User: The target is a phage tail protein from Pseudomonadaceae.

Target sequence: MTESVPILTTVAYRSHLALTAATGGELSPIAFLAFGTGTRAYSPDEDAALQAEAVRLPATATVTGPEVTASALLPGSAIAGLAITEVGVFTESGVLVVRKTIPPIELASYGEMDFDIVFEY

Starting minibinder: EPGRLASFIIYRDQDGNLVLSAVIDDNSPYHSLSRFIWEDGRLVETIERDPVPVEDEDELWREGMAAYLEHVAALAQ

Predicted structure:
């Protein structure tokens, strides 16, 4: 029985990594989590943005081995009236690193949510 | 863990109290959600849901969201 490990980061981001490696530039750091209402299944090969981005928020990132945890605080006022079904991790320069579809999330305008997304680079 | 893609979510009310937590791990066929019930600023009950298959998660989330929204609405009054 053979198991394969899927490539989780987008082709767009991996292209940026390859260019940086070939030319000696600097990688743009992870800076944002974005939340949207798109339901299209995540495709690392094709996705370069959220399907229907509603809000983009500052994120912090931590590293453990090859894993990154990107975190943002989502205030309910930022998504009032929406059901959030997708999240994406973006660099400071605006490159999508990874996208994930999620069950519909709603918040009261007075409430808030801490959102962590963990992925292996 | 190679290939991991997961989300950890914490919902808070206006006072900063943890009301709902969830784990959505794309490497697992199951998801989990826990509710935390507060009265007069004190945690009085914790409700853990059994993990559900991914295809059944919509109902789990609707229940959790409804409970969360009801809690926050009650505090606003």
């Amino acid at each position: 029985m053979t198991e394969s490990v899927p490539i989780l980061t987008t082709v767009a981001y991996r292209s940026h990594l390859a260019l940086t490696a070939a030319t000696g530039g600097e990688l743009s750091p992870i800076a944002f989590l974005a939340f949207g209402t798109g339901t299209r299944a995540y495709s690392p090969d094709e996705d370069a943005a959220l399907q229907a981005e509603a809000v983009r928020l500052p994120a912090t990132a931590t590293v453990t081995g090859p894993e990154v945890t990107a975190s943002a605080l989502l205030p309910g006022s930022a998504i009032a009236g929406l059901a959030i079904t997708e999240v994406g991790v973006f660099t400071e320069s605006g490159v999508l690193v990874v996208r994930k579809t999620i069950p519909p999330i709603e918040l009261a305008s007075y409430g808030e949510m801490d959102f962590d997304i963990v992925f292996e680079y | 863990e190679p290939g991991r893609l997961a989300s950890f979510i914490i919902y808070r009310d206006q006072d900063g109290n943890l009301v709902l937590s969830a784990v959505i791990d794309d490497n697992s066929p199951y998801h989990s959600l826990s509710r935390f019930i507060w009265e007069d600023g004190r945690l009085v009950e914790t409700i853990e849901r059994d993990p559900v298959p991914v295809e059944d998660e919509d109902e789990l989330w609707r229940e959790g969201m409804a409970a969360y929204l009801e809690h926050v609405a009650a505090l606003a009054q």

Advisor: Every structure and change in binding described here is a prediction, not a measurement.

User: What do the binder substitutions A6L, F8L and I9N do in the first round?

Advisor: Together they are predicted to diminish binding, so the starting design remains the baseline. Binder A6 and F8 pair their backbones with target V118 and D116, while I9, on the same strand, rests against target M113 and F115. The variant cannot be placed reliably. A polar asparagine may suit that greasy patch poorly, but its effect is not isolated.

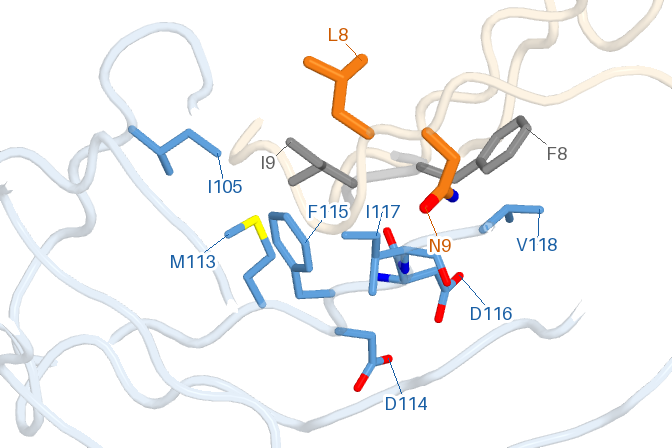
F8L and I9N near target M113, F115 and V118, with old side chains gray, new ones orange and target residues blue. The close-ups each come from a single predicted structure, whose polar contacts are dashed; the text counts only contacts that most of the models share.

User: What about R4E with Y68R?

Advisor: This pair is predicted to bind worse. In the baseline, loop residue R4 makes a backbone hydrogen bond with target E120, and helix residue Y68 touches target L107 and bonds to the backbone of E112. Losing the aromatic ring could matter, though no dependable model of the variant shows this.

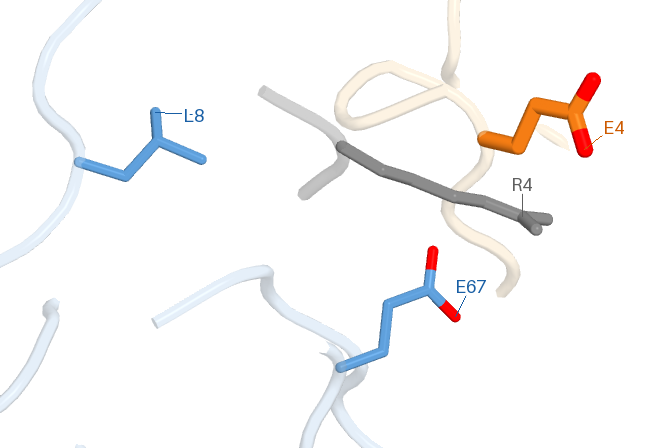
R4E near target L8 and E67, with the variant laid onto the baseline's pose.

User: And W61Y alone?

Advisor: It is predicted to be harmful. W61, on the binder's helix, lies against target P103. Prolines often stack on aromatic rings, and the smaller tyrosine may cover this one less well, although its position is uncertain.

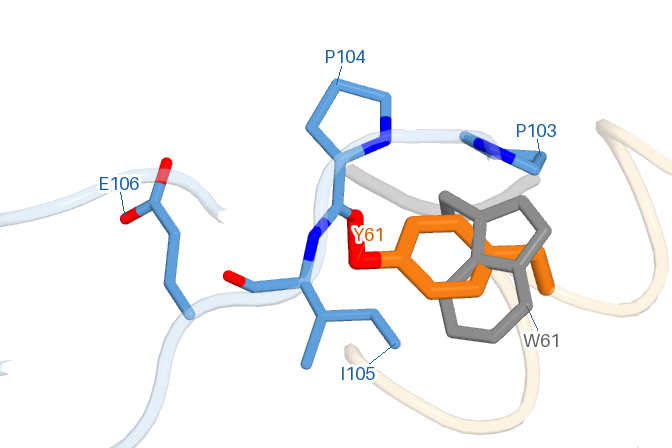
W61Y beside target P103, P104 and I105.

User: How do Y68T and L69F fare?

Advisor: The calculation disfavors them. Both original helix residues contact target L107, and binder L69 also reaches target A108. No convincing bound arrangement emerges for the variant, so a poorer fit against this loop is only an inference.

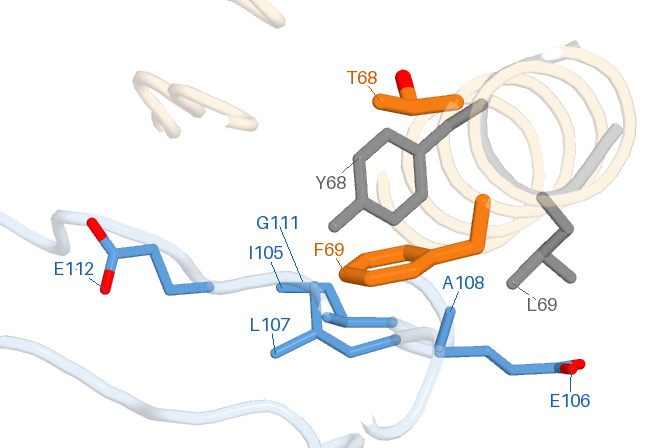
Y68T and L69F near target L107 and A108, with the variant superimposed on the baseline's pose.

User: What happens with F8M, I9F and R12H?

Advisor: Binding is predicted to diminish. Binder F8 normally covers target V118, binder I9 meets target M113 and F115, and binder R12 forms a salt bridge with target D114. A mostly neutral histidine would probably weaken that bridge, but the variant's placement is too unsure to single out a cause.

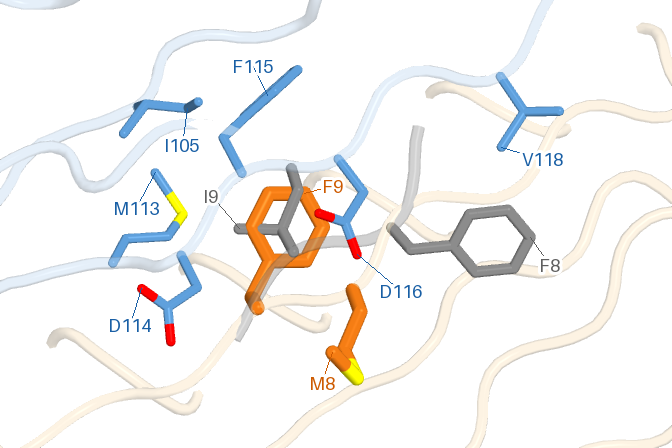
F8M and I9F near target M113, F115 and V118.

User: And L5E?

Advisor: This variant is predicted to bind worse and has no well-defined pose. L5, early in the binder's first strand, nestles against target K100 and I117. Glutamate could in principle pair with the lysine, but the result suggests that hydrophobic packing matters more here.

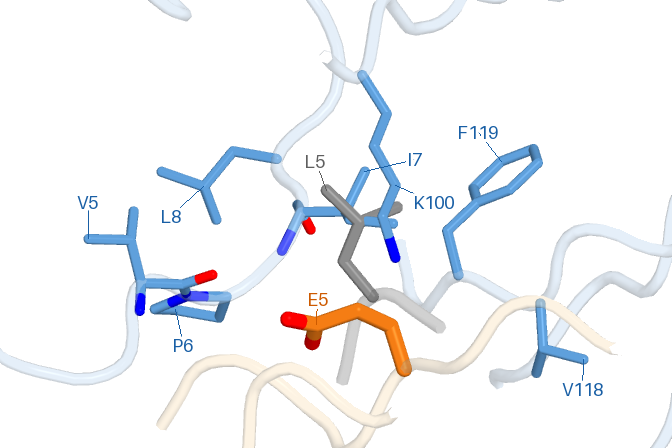
L5E among target V5, L8 and K100.

User: What does I10R do?

Advisor: It is predicted to boost binding and joins the baseline. Isoleucine offers only backbone pairing with target D114. Arginine keeps that, lies along D114 and adds a salt bridge to target D116. A long, positive side chain plausibly complements this acidic stretch. Elsewhere, binder W61 gains contact with target I105, while binder L69 leaves target L107.

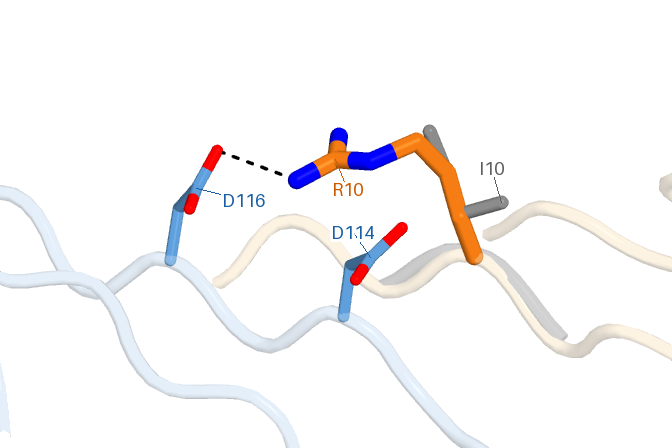
I10R beside target D114 and D116.

User: How about D26H with V72F?

Advisor: The pair is predicted to be harmful. Binder loop position 26 trades its salt bridge with target K100 for contact with P103, and helix position 72 shifts from target Y110 to A108. The helix also loses contacts with target I105 and E106. Either substitution could be responsible.

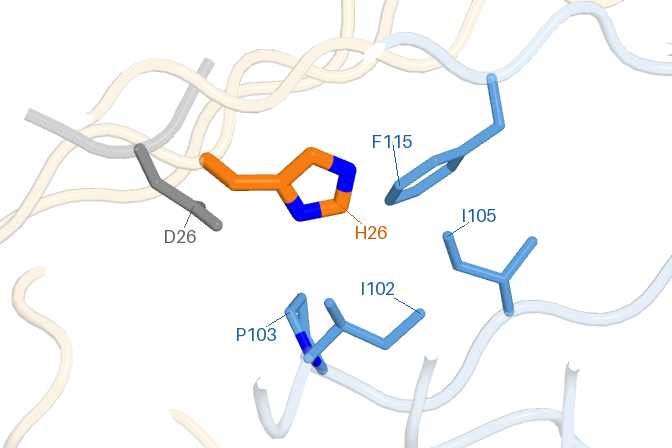
D26H near target I102 and P103, with the old binder laid onto the new pose.

User: What comes of Y11S and E57F?

Advisor: This variant is predicted to bind far better, and both substitutions are carried forward. On the binder's helix, E57 has no steady partner, whereas F57 settles against target P103. On the strand, S11 gives up most of tyrosine's packing with target I105, L107 and M113. Binder S7 also gains a hydrogen bond to target K100. The new ring on proline is an appealing explanation, but removing the bulky tyrosine may contribute too.

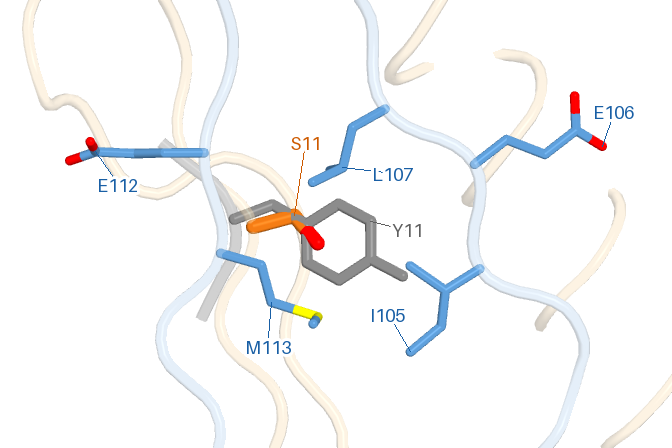
Y11S near target I105, L107 and M113.

User: And A6D, D13W and L69W?

Advisor: They are strongly disfavored by the calculation, leaving no trustworthy pose. In the baseline, A6 pairs with target V118, loop residue D13 only grazes target Y110, and L69 contacts target E106 and L107. Aspartate is a poor strand former and tryptophan might crowd the target's loop, but neither idea is tested separately.

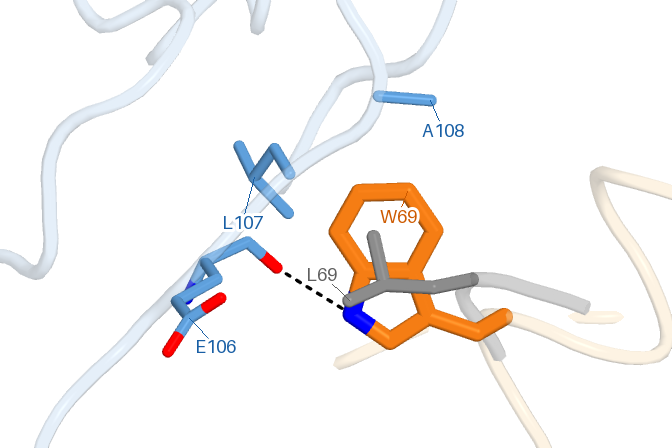
L69W beside target E106, L107 and A108.

User: What about I9Y with S11R?

Advisor: These are predicted to diminish binding sharply. Binder Y9 touches target I105, M113 and F115, just as isoleucine does. Binder R11 reaches farther than serine, meeting target L107 and M113 and bonding to the backbone of E106. The contacts do not explain the drop; burying large side chains with polar ends here may be costly.

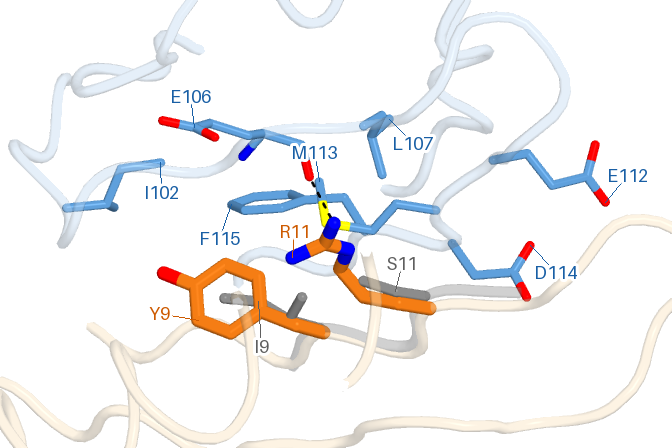
I9Y and S11R near target E106, L107, M113 and F115.

User: How does the round with A6K, S11I and M65L go?

Advisor: The combination is predicted to be helpful and becomes the baseline. Binder I11 packs against target L107 and M113, which serine merely brushes, and its branched, hydrophobic side chain should suit a strand. Binder K6 retains backbone pairing with target V118, while L65 largely withdraws from target E106. Binder Y68 gains a hydrogen bond to the backbone of target A108. I11 is a plausible contributor, though not isolated.

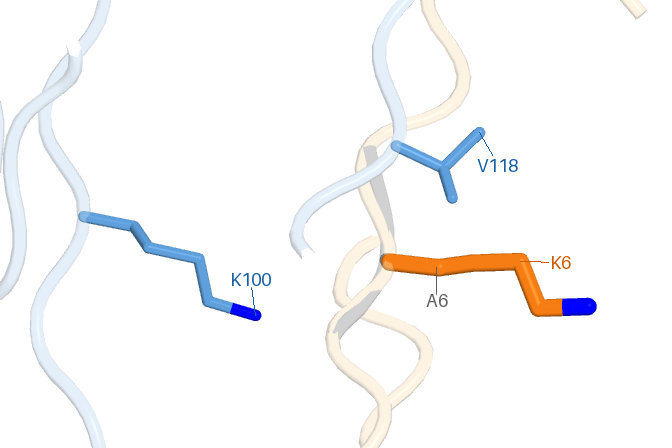
A6K near target K100 and V118.

User: What do S7A, F8D and L65M do?

Advisor: They are predicted to be harmless but bring no gain, so the baseline stands. Binder A7 touches target K100 without serine's hydrogen bond. Binder D8 keeps its backbone pairing but loses the ring's packing and puts a negative charge near target D116. Binder M65 regains target I105 and E106, which may offset those costs.

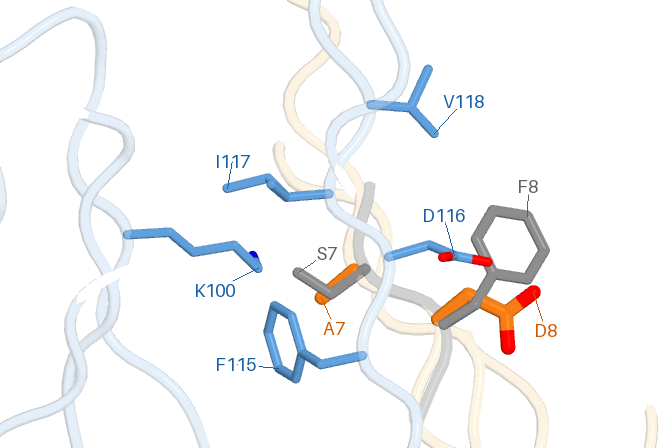
S7A and F8D near target K100, F115 and D116.

User: And P2H, K6A and D26Y?

Advisor: The variant is predicted to bind about equally well, and none of these is kept. Binder position 2 only skims target V5 and P6 either way, and position 6 still pairs with target V118. Binder Y26 stays against target K100 without the salt bridge. Neither that bridge nor the binder's K6 side chain appears essential.

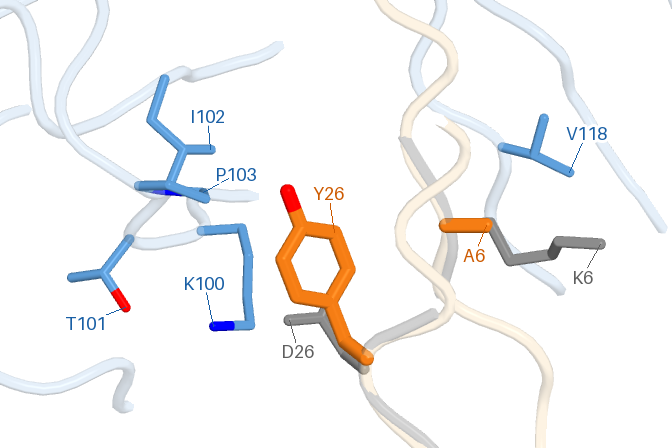
K6A and D26Y near target K100, P103 and V118.

User: How about S7L with Y68W?

Advisor: The calculation disfavors this pair. Binder L7 adds contact with target I117 but cannot hydrogen bond to K100. Binder W68 reaches target G111 but loses tyrosine's bond to the A108 backbone. Binder I9 and V72 also lose some packing. The added bulk seemingly fails to repay these losses.

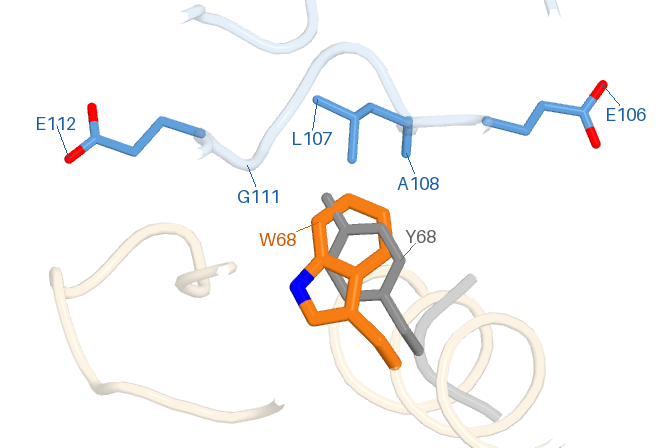
Y68W beside target L107, A108 and G111.

User: What happens with E1D, R12A and I24R?

Advisor: They are predicted to be harmful. Binder position 1 hardly engages the target in either form. Binder A12 keeps backbone pairing with target E112 but loses the salt bridge to D114, which binder R10 picks up. On the binder's second strand, R24 still touches target P103 but brings a positive charge near target K100. Repulsion there, or the shortening at position 12, could be responsible.

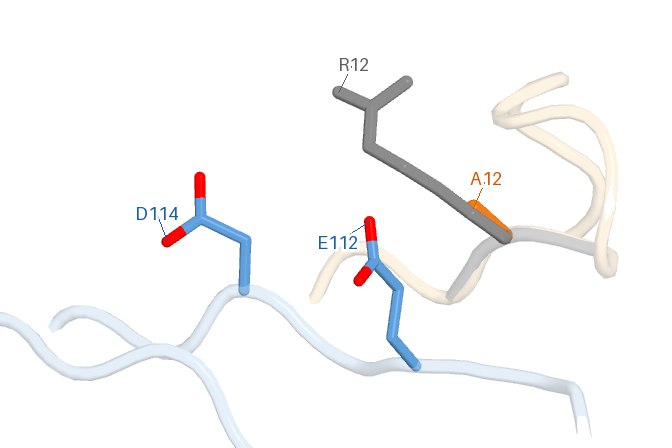
R12A beside target E112 and D114.

User: Which design ranks best overall?

Advisor: The current baseline, carrying A6K, I10R, Y11I, E57F and M65L, is predicted to bind far better than the start, with a confidently modelled interface.

Its sequence: EPGRLKSFIRIRDQDGNLVLSAVIDDNSPYHSLSRFIWEDGRLVETIERDPVPVEDFDELWREGLAAYLEHVAALAQ

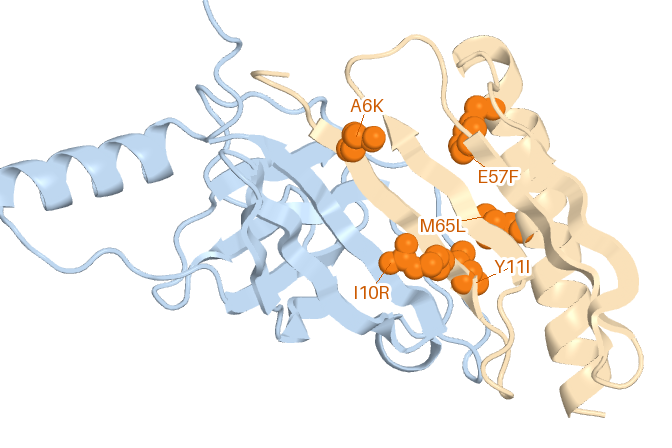
The whole final complex, with the target pale blue, the binder pale orange and side chains that differ from the start as orange spheres.

User: What does this target want from a binder?

Advisor: The predictions favor backbone pairing from binder positions 4, 6, 8, 10 and 12 along the target's strand from E120 to E112. They favor arginines at binder 10 and 12 facing target D114 and D116, and aliphatic side chains at binder 5, 9 and 11 against target I117, F115, M113 and L107.

On the binder's helix, the preferred design sets aromatic F57 and W61 against target P103, with Y68 packing and hydrogen bonding at target L107 and A108. Binder positions 8, 26 and 65 appear to allow some variation.

The calculation disfavors glutamate at binder 5 and tyrosine at 61. Less certainly, because those substitutions come in groups, it argues against replacing binder I9, R12 or Y68, and against arginine at 11 or 24.